# Designing a minibinder against a LUD domain

The site on this LUD domain-containing protein from Bacillota poses a mixed chemical problem. Two strand edges offer backbone groups for hydrogen bonding, hydrophobic side chains lie alongside them, and polar and charged residues line the rim. A binder has to cover the greasy surface while compensating the polar groups for the water it displaces. All structures and binding effects here are computed rather than measured.

Target sequence: MGVTEDICTFRLEANAASIYITSVNGIAESGEIVNIDGNCNRVASIFYGHEKVYFVIGENKIEKDYDSALYRARNIAAPLNAQRLGVKTPCAIKADKCYDCKSPERICRGLSVLWEKPMTGEFEIILIHENLGY

Starting binder, 68 residues: SEEIREMFLDILEKIEEGKVIIDDPDPMNEEQQKEFIDELLELYEQGVLVVKFRRNKGSESIEDLRKL

The predicted pose of the binder on its target:
Amino acid sequence: MGVTEDICTFRLEANAASIYITSVNGIAESGEIVNIDGNCNRVASIFYGHEKVYFVIGENKIEKDYDSALYRARNIAAPLNAQRLGVKTPCAIKADKCYDCKSPERICRGLSVLWEKPMTGEFEIILIHENLGY
Amino acid sequence: SEEIREMFLDILEKIEEGKVIIDDPDPMNEEQQKEFIDELLELYEQGVLVVKFRRNKGSESIEDLRKL
């Protein structure tokens, strides 16, 4: 397992960049931030390892509450991403909703929910009064 | 405001230093990072970008995200 541990160490050191900038798959007006990743590098980085995290968010990502933000992440963002990447899952065909599949081809591998800013580090929200992405 | 402009300039400086990662959702190289930040600054100058700081903890929320 030495090679595996070395790779993990290298990725942790790379994650120590001062600033991480990303989008969200859903954000509630109450502040919960929801992301769904395949590789999970983004969900890891927003939890830990950077001095500042900036979330760049178009208005289309804002939902009224946590349940709606989670619904958006699972049923809007993830299917569109599956379609963009061309994977063979039911949701990639029409990109219309999650079908709750158990396909080994699924790219929705990690779900993160941030209820609050982590106790260390700084979060800043950059809200754009336009639709950005999916 | 001058604080928001200084924020973008600081990010640009740190990109030159190799201290920034941007995933949206795919990772960006240095040139892409600079272009991305320049576009955000342009949107800010046009008045369509609002920066909301969430630096405090506890009960603070991103309420009124759809207000001005």
């Amino acid at each position: 397992m030495g090679v595996t541990e070395d790779i993990c160490t290298f990725r942790l050191e790379a994650n120590a960049a001062s600033i991480y900038i990303t989008s969200v798959n859903g954000i509630a007006e109450s502040g919960e931030i929801v992301n769904i990743d395949g590789n999970c590098n983004r969900v890891a980085s927003i939890f830990y390892g950077h001095e500042k995290v900036y979330f760049v968010i178009g208005e289309n990502k804002i939902e009224k509450d946590y349940d709606s933000a989670l619904y958006r992440a699972r049923n809007i963002a993830a299917p569109l991403n599956a379609q963009r990447l061309g994977v063979k899952t039911p949701c990639a065909i029409k990109a219309d909703k999650c079908y709750d599949c158990k396909s080994p081809e699924r790219i929705c591998r990690g779900l993160s929910v941030l209820w609050e800013k982590p106790m260390t580090g700084e979060f800043e929200i950059i809200l754009i009064h336009e639709n950005l992405g999916y | 405001s001058e604080e928001i402009r200084e924020m973008f300039l600081d990010i640009l400086e740190k990109i030159e230093e190799g201290k920034v990662i941007i995933d949206d959702p795919d990772p960006m190289n240095e040139e892409q990072q600079k272009e991305f930040i320049d576009e955000l600054l342009e949107l800010y100058e046009q008045g369509v970008l609002v920066v909301k700081f969430r630096r405090n903890k506890g009960s603070e929320s991103i309420e009124d995200l759809r207000k001005l």

The binder has three helices and two strands. Its first strand pairs with the target around I19 and I21, and its second around I125 and L127. Its first two helices cover target residues including Y54 and V56, while the third lies by the target's E29 loop. Each trial modifies the incumbent, the best design so far.

## Trial 1: K52P

Binder K52, in the second strand, makes a backbone hydrogen bond with target I125. The predicted binding call for K52P is a gain, and it becomes the incumbent.

P52 gives up that bond and rests against target I125 and L127. Binder V50 also reaches target L127, while binder I62 leaves target I125. The added nonpolar contact, perhaps with a stiffer backbone, may outweigh the lost bond.

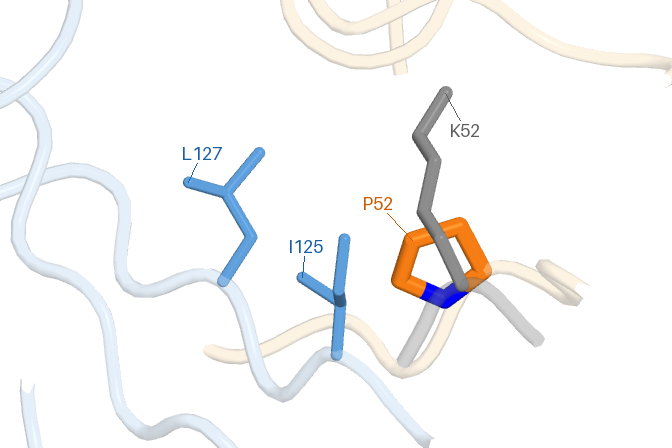
K52P beside target I125 and L127, with the old side chain in gray, the new one in orange and target residues in blue. The close-ups each come from a single predicted structure, whose polar contacts are dashed; the discussion ignores those that don't recur across predictions.

## Trial 2: V48H

Binder V48, in the loop before the second strand, bonds to the backbone of target H129 and touches target E130. For this binder, V48H is predicted to be binding-neutral, so the incumbent stays.

H48 keeps the backbone bond and forms a hydrogen bond to target E130. That bond probably earns little more than the bonds to water it replaces.

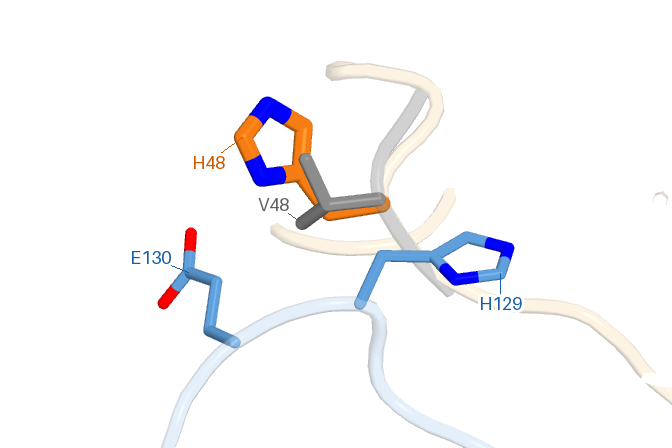
V48H with target H129 and E130.

## Trial 3: V20R+L65I

Binder V20, in the first strand, sits against target I19 and I21, while L65 in the third helix grazes target L127. The V20R+L65I variant is expected to lose much of its affinity and is dropped.

No reliable bound arrangement emerges. Forcing a charge against two isoleucines is a plausible cause, though the two replacements are not tested separately.

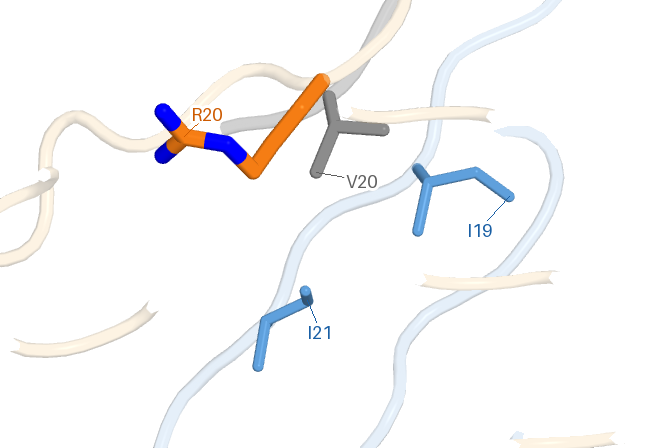
V20R with target I19 and I21.

## Trial 4: R66W

Binder R66, in the third helix, forms a salt bridge with target E29 and leans on target I62. The computed verdict on R66W is a large loss, and arginine stays.

W66 settles on a different patch, made of target G31, I33, F55, E116 and K117. Binder F8 loses target I126, while binder V48 gains packing against target H129. The new contacts apparently cannot repay the lost salt bridge and the altered pose.

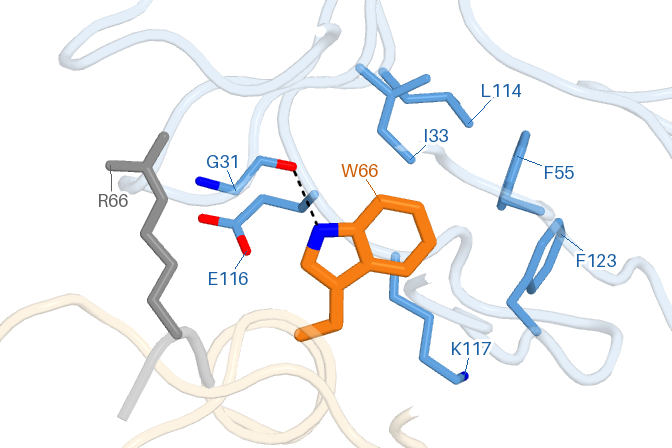
R66W, with the old binder laid onto the new pose, near target G31, I33, F55, E116 and K117.

## Trial 5: N56Y+R66H

Binder N56, in the loop after the second strand, touches target K117, and binder R66 holds its bridge to target E29. N56Y+R66H is a large predicted loss for binding and is discarded.

Y56 lies against target G31, I33, F123 and I125, but H66 only brushes target I62, and binder F8 again loses target I126. Both variants that replace R66 forfeit the bridge, which suggests it matters, although N56Y may share the blame here.

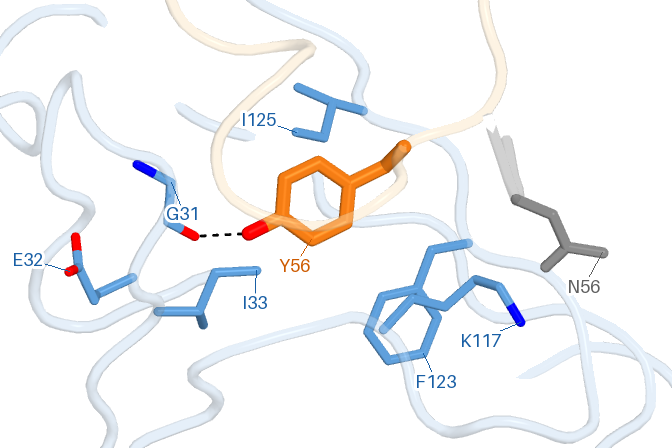
N56Y, with the old binder laid onto the new pose, near target G31, I33, K117, F123 and I125.

## Trial 6: L40F+E63K

Binder L40, in the second helix, packs against target V56, while E63 in the third helix scarcely reaches target E29. In the prediction, L40F+E63K hurts binding badly, and the incumbent stands.

The binder cannot be placed with confidence. Phenylalanine may crowd target V56, or lysine may disturb the local charge balance, but there are no dependable contacts to decide the matter.

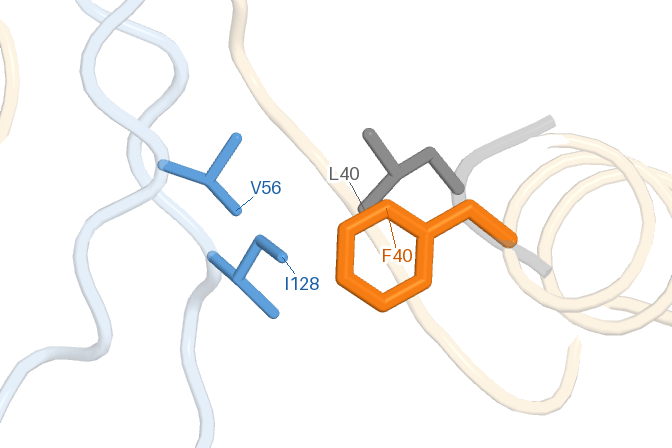
L40F with target V56 and I128.

## Trial 7: D23G

Binder D23, in the first strand, hydrogen-bonds to target Y20 and N41, packs against that tyrosine, and makes backbone-mediated bonds with target I21 and T22. The modelled binding call for D23G is a large loss, so aspartate remains.

G23 retains only the backbone bond to target I21. Binder D26 loses its salt bridge with target R84, and binder F8 and I11 lose target I126 and I21, respectively. A polar side chain here probably anchors the strand, and glycine's flexibility may spread the damage.

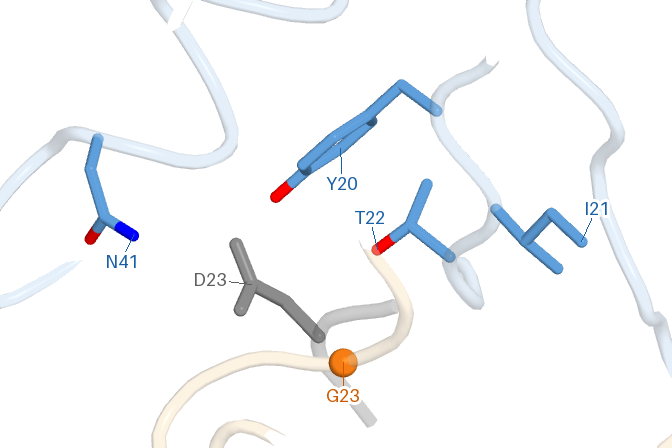
D23G with target Y20, I21, T22 and N41.

## Trial 8: L49K

Binder L49, just before the second strand, lies against target I126 and I128. For this binder, L49K is predicted to help binding, and it joins K52P in the incumbent.

K49 packs against target H129 and takes over the backbone bond that binder V48 made to it. Farther away, binder D24 bonds to target S23, and binder P25 engages target N41 and R42, while binder F8 and L43 lose hydrophobic contacts. The gain seems to come from a reseating of the binder, since the lysine forms no salt bridge.

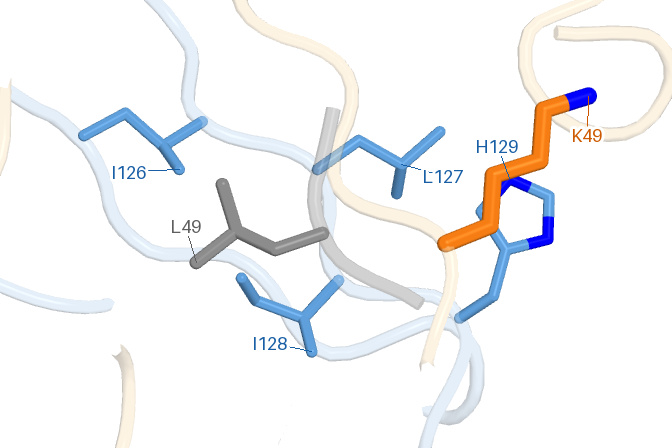
L49K with target I126, L127, I128 and H129.

## Trial 9: I21P+D26G

Binder I21, in the first strand, pairs with the backbone of target I19 and I21 and touches target A17 and Y20. Binder D26, in the following loop, bridges to target R84. The I21P+D26G variant is expected to lose affinity sharply and is set aside.

No trustworthy pose results. Proline lacks the amide hydrogen needed for this strand pairing, and glycine removes the charge, so either or both could be responsible.

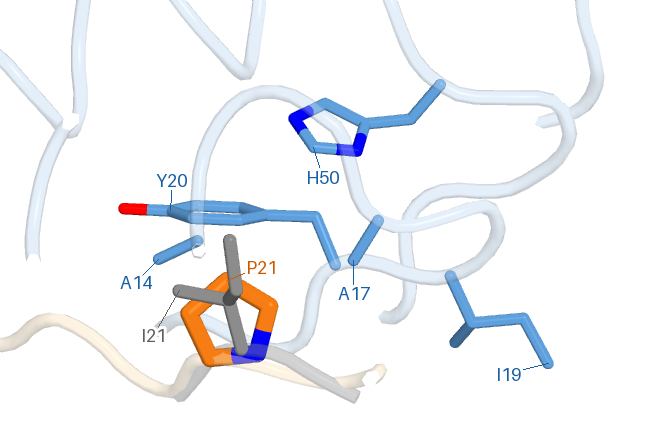
Binder I21P with target A17, I19 and Y20.

## Trial 10: F53L+I62V

Binder F53, in the second strand, now meets target I125 through both a backbone bond and packing. Binder I62, in the third helix, skims target E29, S30 and I125. The computed verdict on F53L+I62V is neutral, and neither is kept.

L53 preserves both interactions, V62 settles against target E29, S30 and G31, and binder P25 loses target R42. Smaller hydrophobic side chains appear adequate at these two positions.

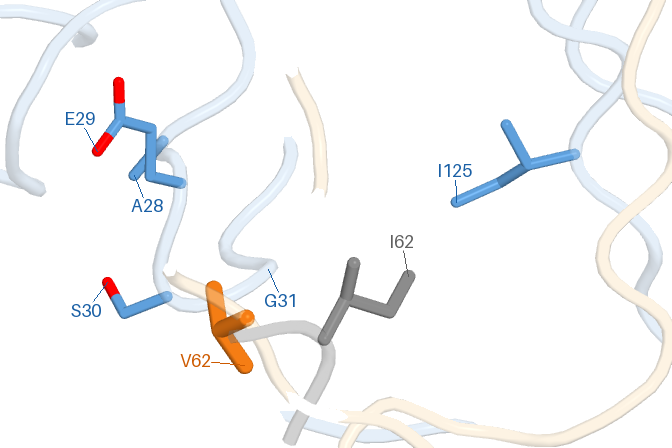
Binder I62V with target E29, S30, G31 and I125.

## Trial 11: I21K+R55Y

Binder I21 still pairs with the target strand and touches target A17 and Y20. Binder R55, just past the second strand, bridges to target E116, bonds to the backbones of target G31 and F123, and contacts target G31 and I125. I21K+R55Y is a predicted gain for binding, and both enter the incumbent.

K21 keeps the pairing and the contact with target Y20, and adds a hydrogen bond to target S45. Y55 gives up the salt bridge but keeps both hydrogen bonds, spreading across target G31, I33, E116, K117, F123 and I125. Binder D23 and I62 also gain packing against target R42 and E29, respectively. A ring with a polar tip plausibly suits the mixed patch around Y55, but the credit cannot be divided between the replacements.

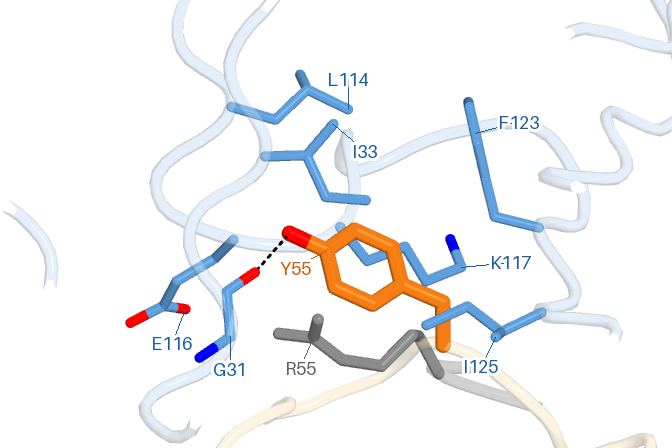
R55Y with target G31, I33, E116, K117, F123 and I125.

## Trial 12: Y44F+V50I

Binder Y44, in the second helix, has no consistent contact with the target, while V50 in the second strand touches target I128. As modelled, Y44F+V50I looks binding-neutral, leaving the incumbent unchanged.

F44 likewise finds no stable partner, I50 still touches target I128, and binder V48 loses its packing against target H129. These conservative changes seem to cover no useful new surface.

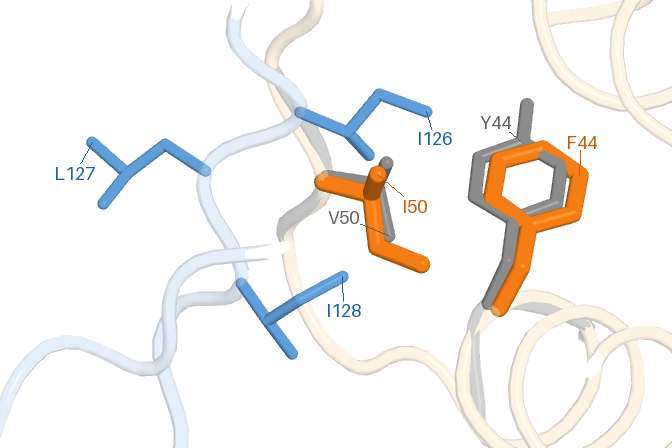
V50I and Y44F with target I126, L127 and I128.

## Trial 13: D23E

Binder D23 retains its bonds to target Y20, I21, T22 and N41, and now touches target R42 too. The predicted binding call for D23E is no change, so aspartate stays.

E23 keeps those bonds and packs against target N41 in place of R42. In the third helix, binder L65 picks up target I27 and I62 as binder I62 releases target I27. The site evidently accommodates an extra methylene when the hydrogen bonds survive.

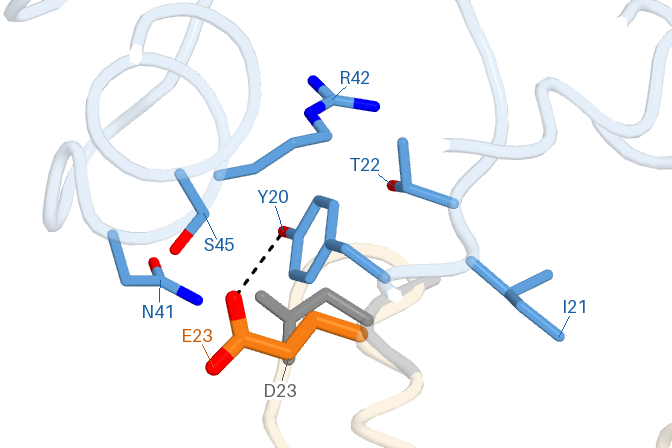
D23E with target Y20, T22, N41 and R42.

## Trial 14: R54L

Binder R54, in the second strand, by now makes only glancing contact with target F123 and E124. For this binder, R54L is computed to be binding-neutral and is not adopted.

L54 rests against target E122 and E124. The arginine was probably contributing little, and two glutamates offer leucine little hydrophobic reward.

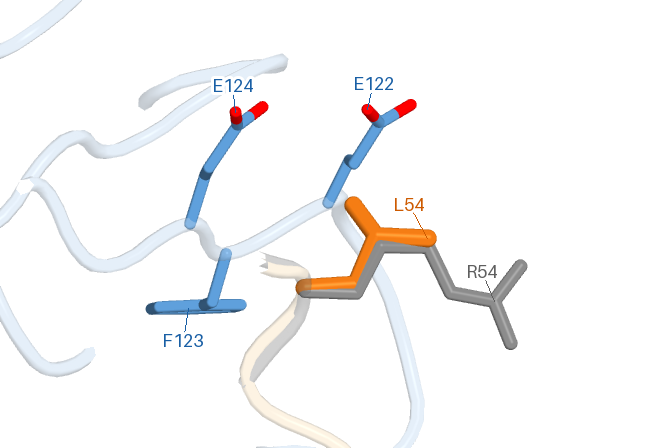
R54L with target E122, F123 and E124.

## Trial 15: K21W

Binder K21 pairs with the backbone of target I19 and I21, touches target Y20 and bonds to target S45. The K21W variant is expected to keep roughly the incumbent's affinity, and lysine stays.

W21 preserves the pairing and the tyrosine contact, exchanging the serine bond for packing against target F10 and A14. That such different side chains fare alike suggests the shared backbone pairing matters most here.

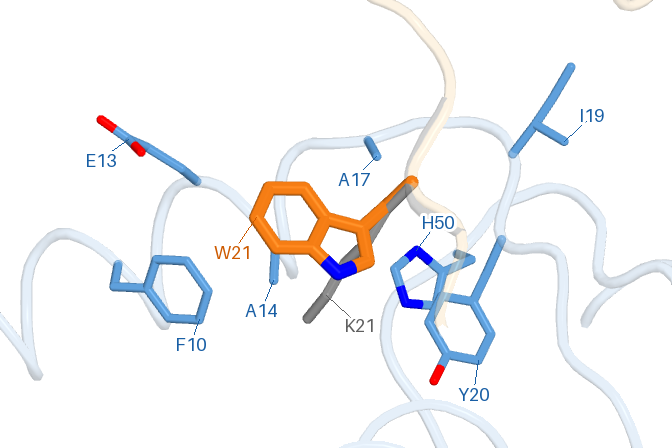
K21W with target F10, A14, I19 and Y20.

## Trial 16: D23N

Binder D23 hydrogen-bonds to target Y20 and N41 and lies against target Y20 and R42. The modelled verdict on D23N is neutral, and the incumbent holds.

N23 keeps its interactions with target Y20, I21 and T22, but both it and binder P25 lose target N41 and R42. Taken with the glycine and glutamate results, this implies that engaging target Y20 matters more than carrying a negative charge.

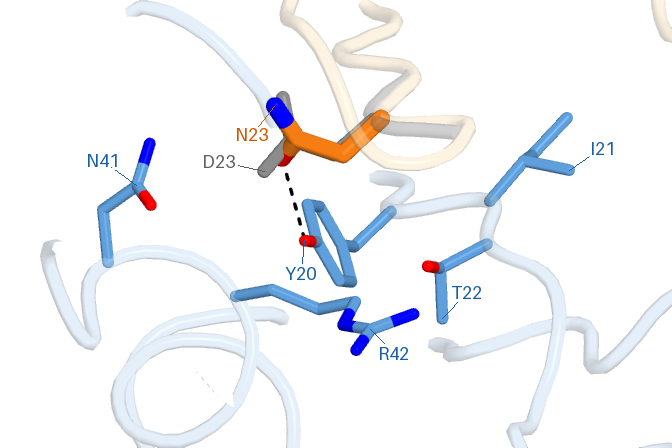
D23N with target Y20, T22, N41 and R42.

## The resulting design

The best design is the one from trial 11, carrying I21K+L49K+K52P+R55Y. It is predicted to bind far better than the start, with a confidently modelled interface.

Final sequence: SEEIREMFLDILEKIEEGKVKIDDPDPMNEEQQKEFIDELLELYEQGVKVVPFRYNKGSESIEDLRKL

Its second strand has shifted register by one residue. Binder K49, V51 and F53 now make the backbone bonds to target H129, L127 and I125 that binder V48, V50 and K52 made at the start.

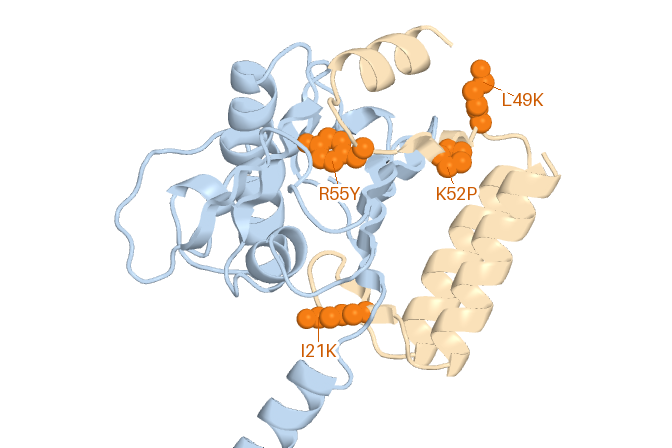
The whole final complex, with the target in pale blue, the binder in pale orange and side chains that differ from the start as orange spheres.

## What this target wants

The predictions favor a binder that pairs with both strand edges, through binder positions 19 to 23 and 49 to 55. Nonpolar binder residues I11, V20, I22, F36 and L40 cover target I19, I21, Y54 and V56. Binder position 23 calls for a polar side chain that engages target Y20, whether aspartate, glutamate or asparagine, while position 21 accepts lysine or tryptophan with its pairing intact.

Along the other edge, the predictions favor lysine at binder position 49 and proline at 52. They also favor tyrosine at 55, though it was introduced only together with lysine at 21. Arginine at 66 appears to secure the third helix against target E29.

They argue against glycine at binder position 23 and against giving up R66, even for broader aromatic contact. More tentatively, because the evidence comes from paired replacements, they discourage a charge at 20, proline at 21, glycine at 26 and extra bulk at 40.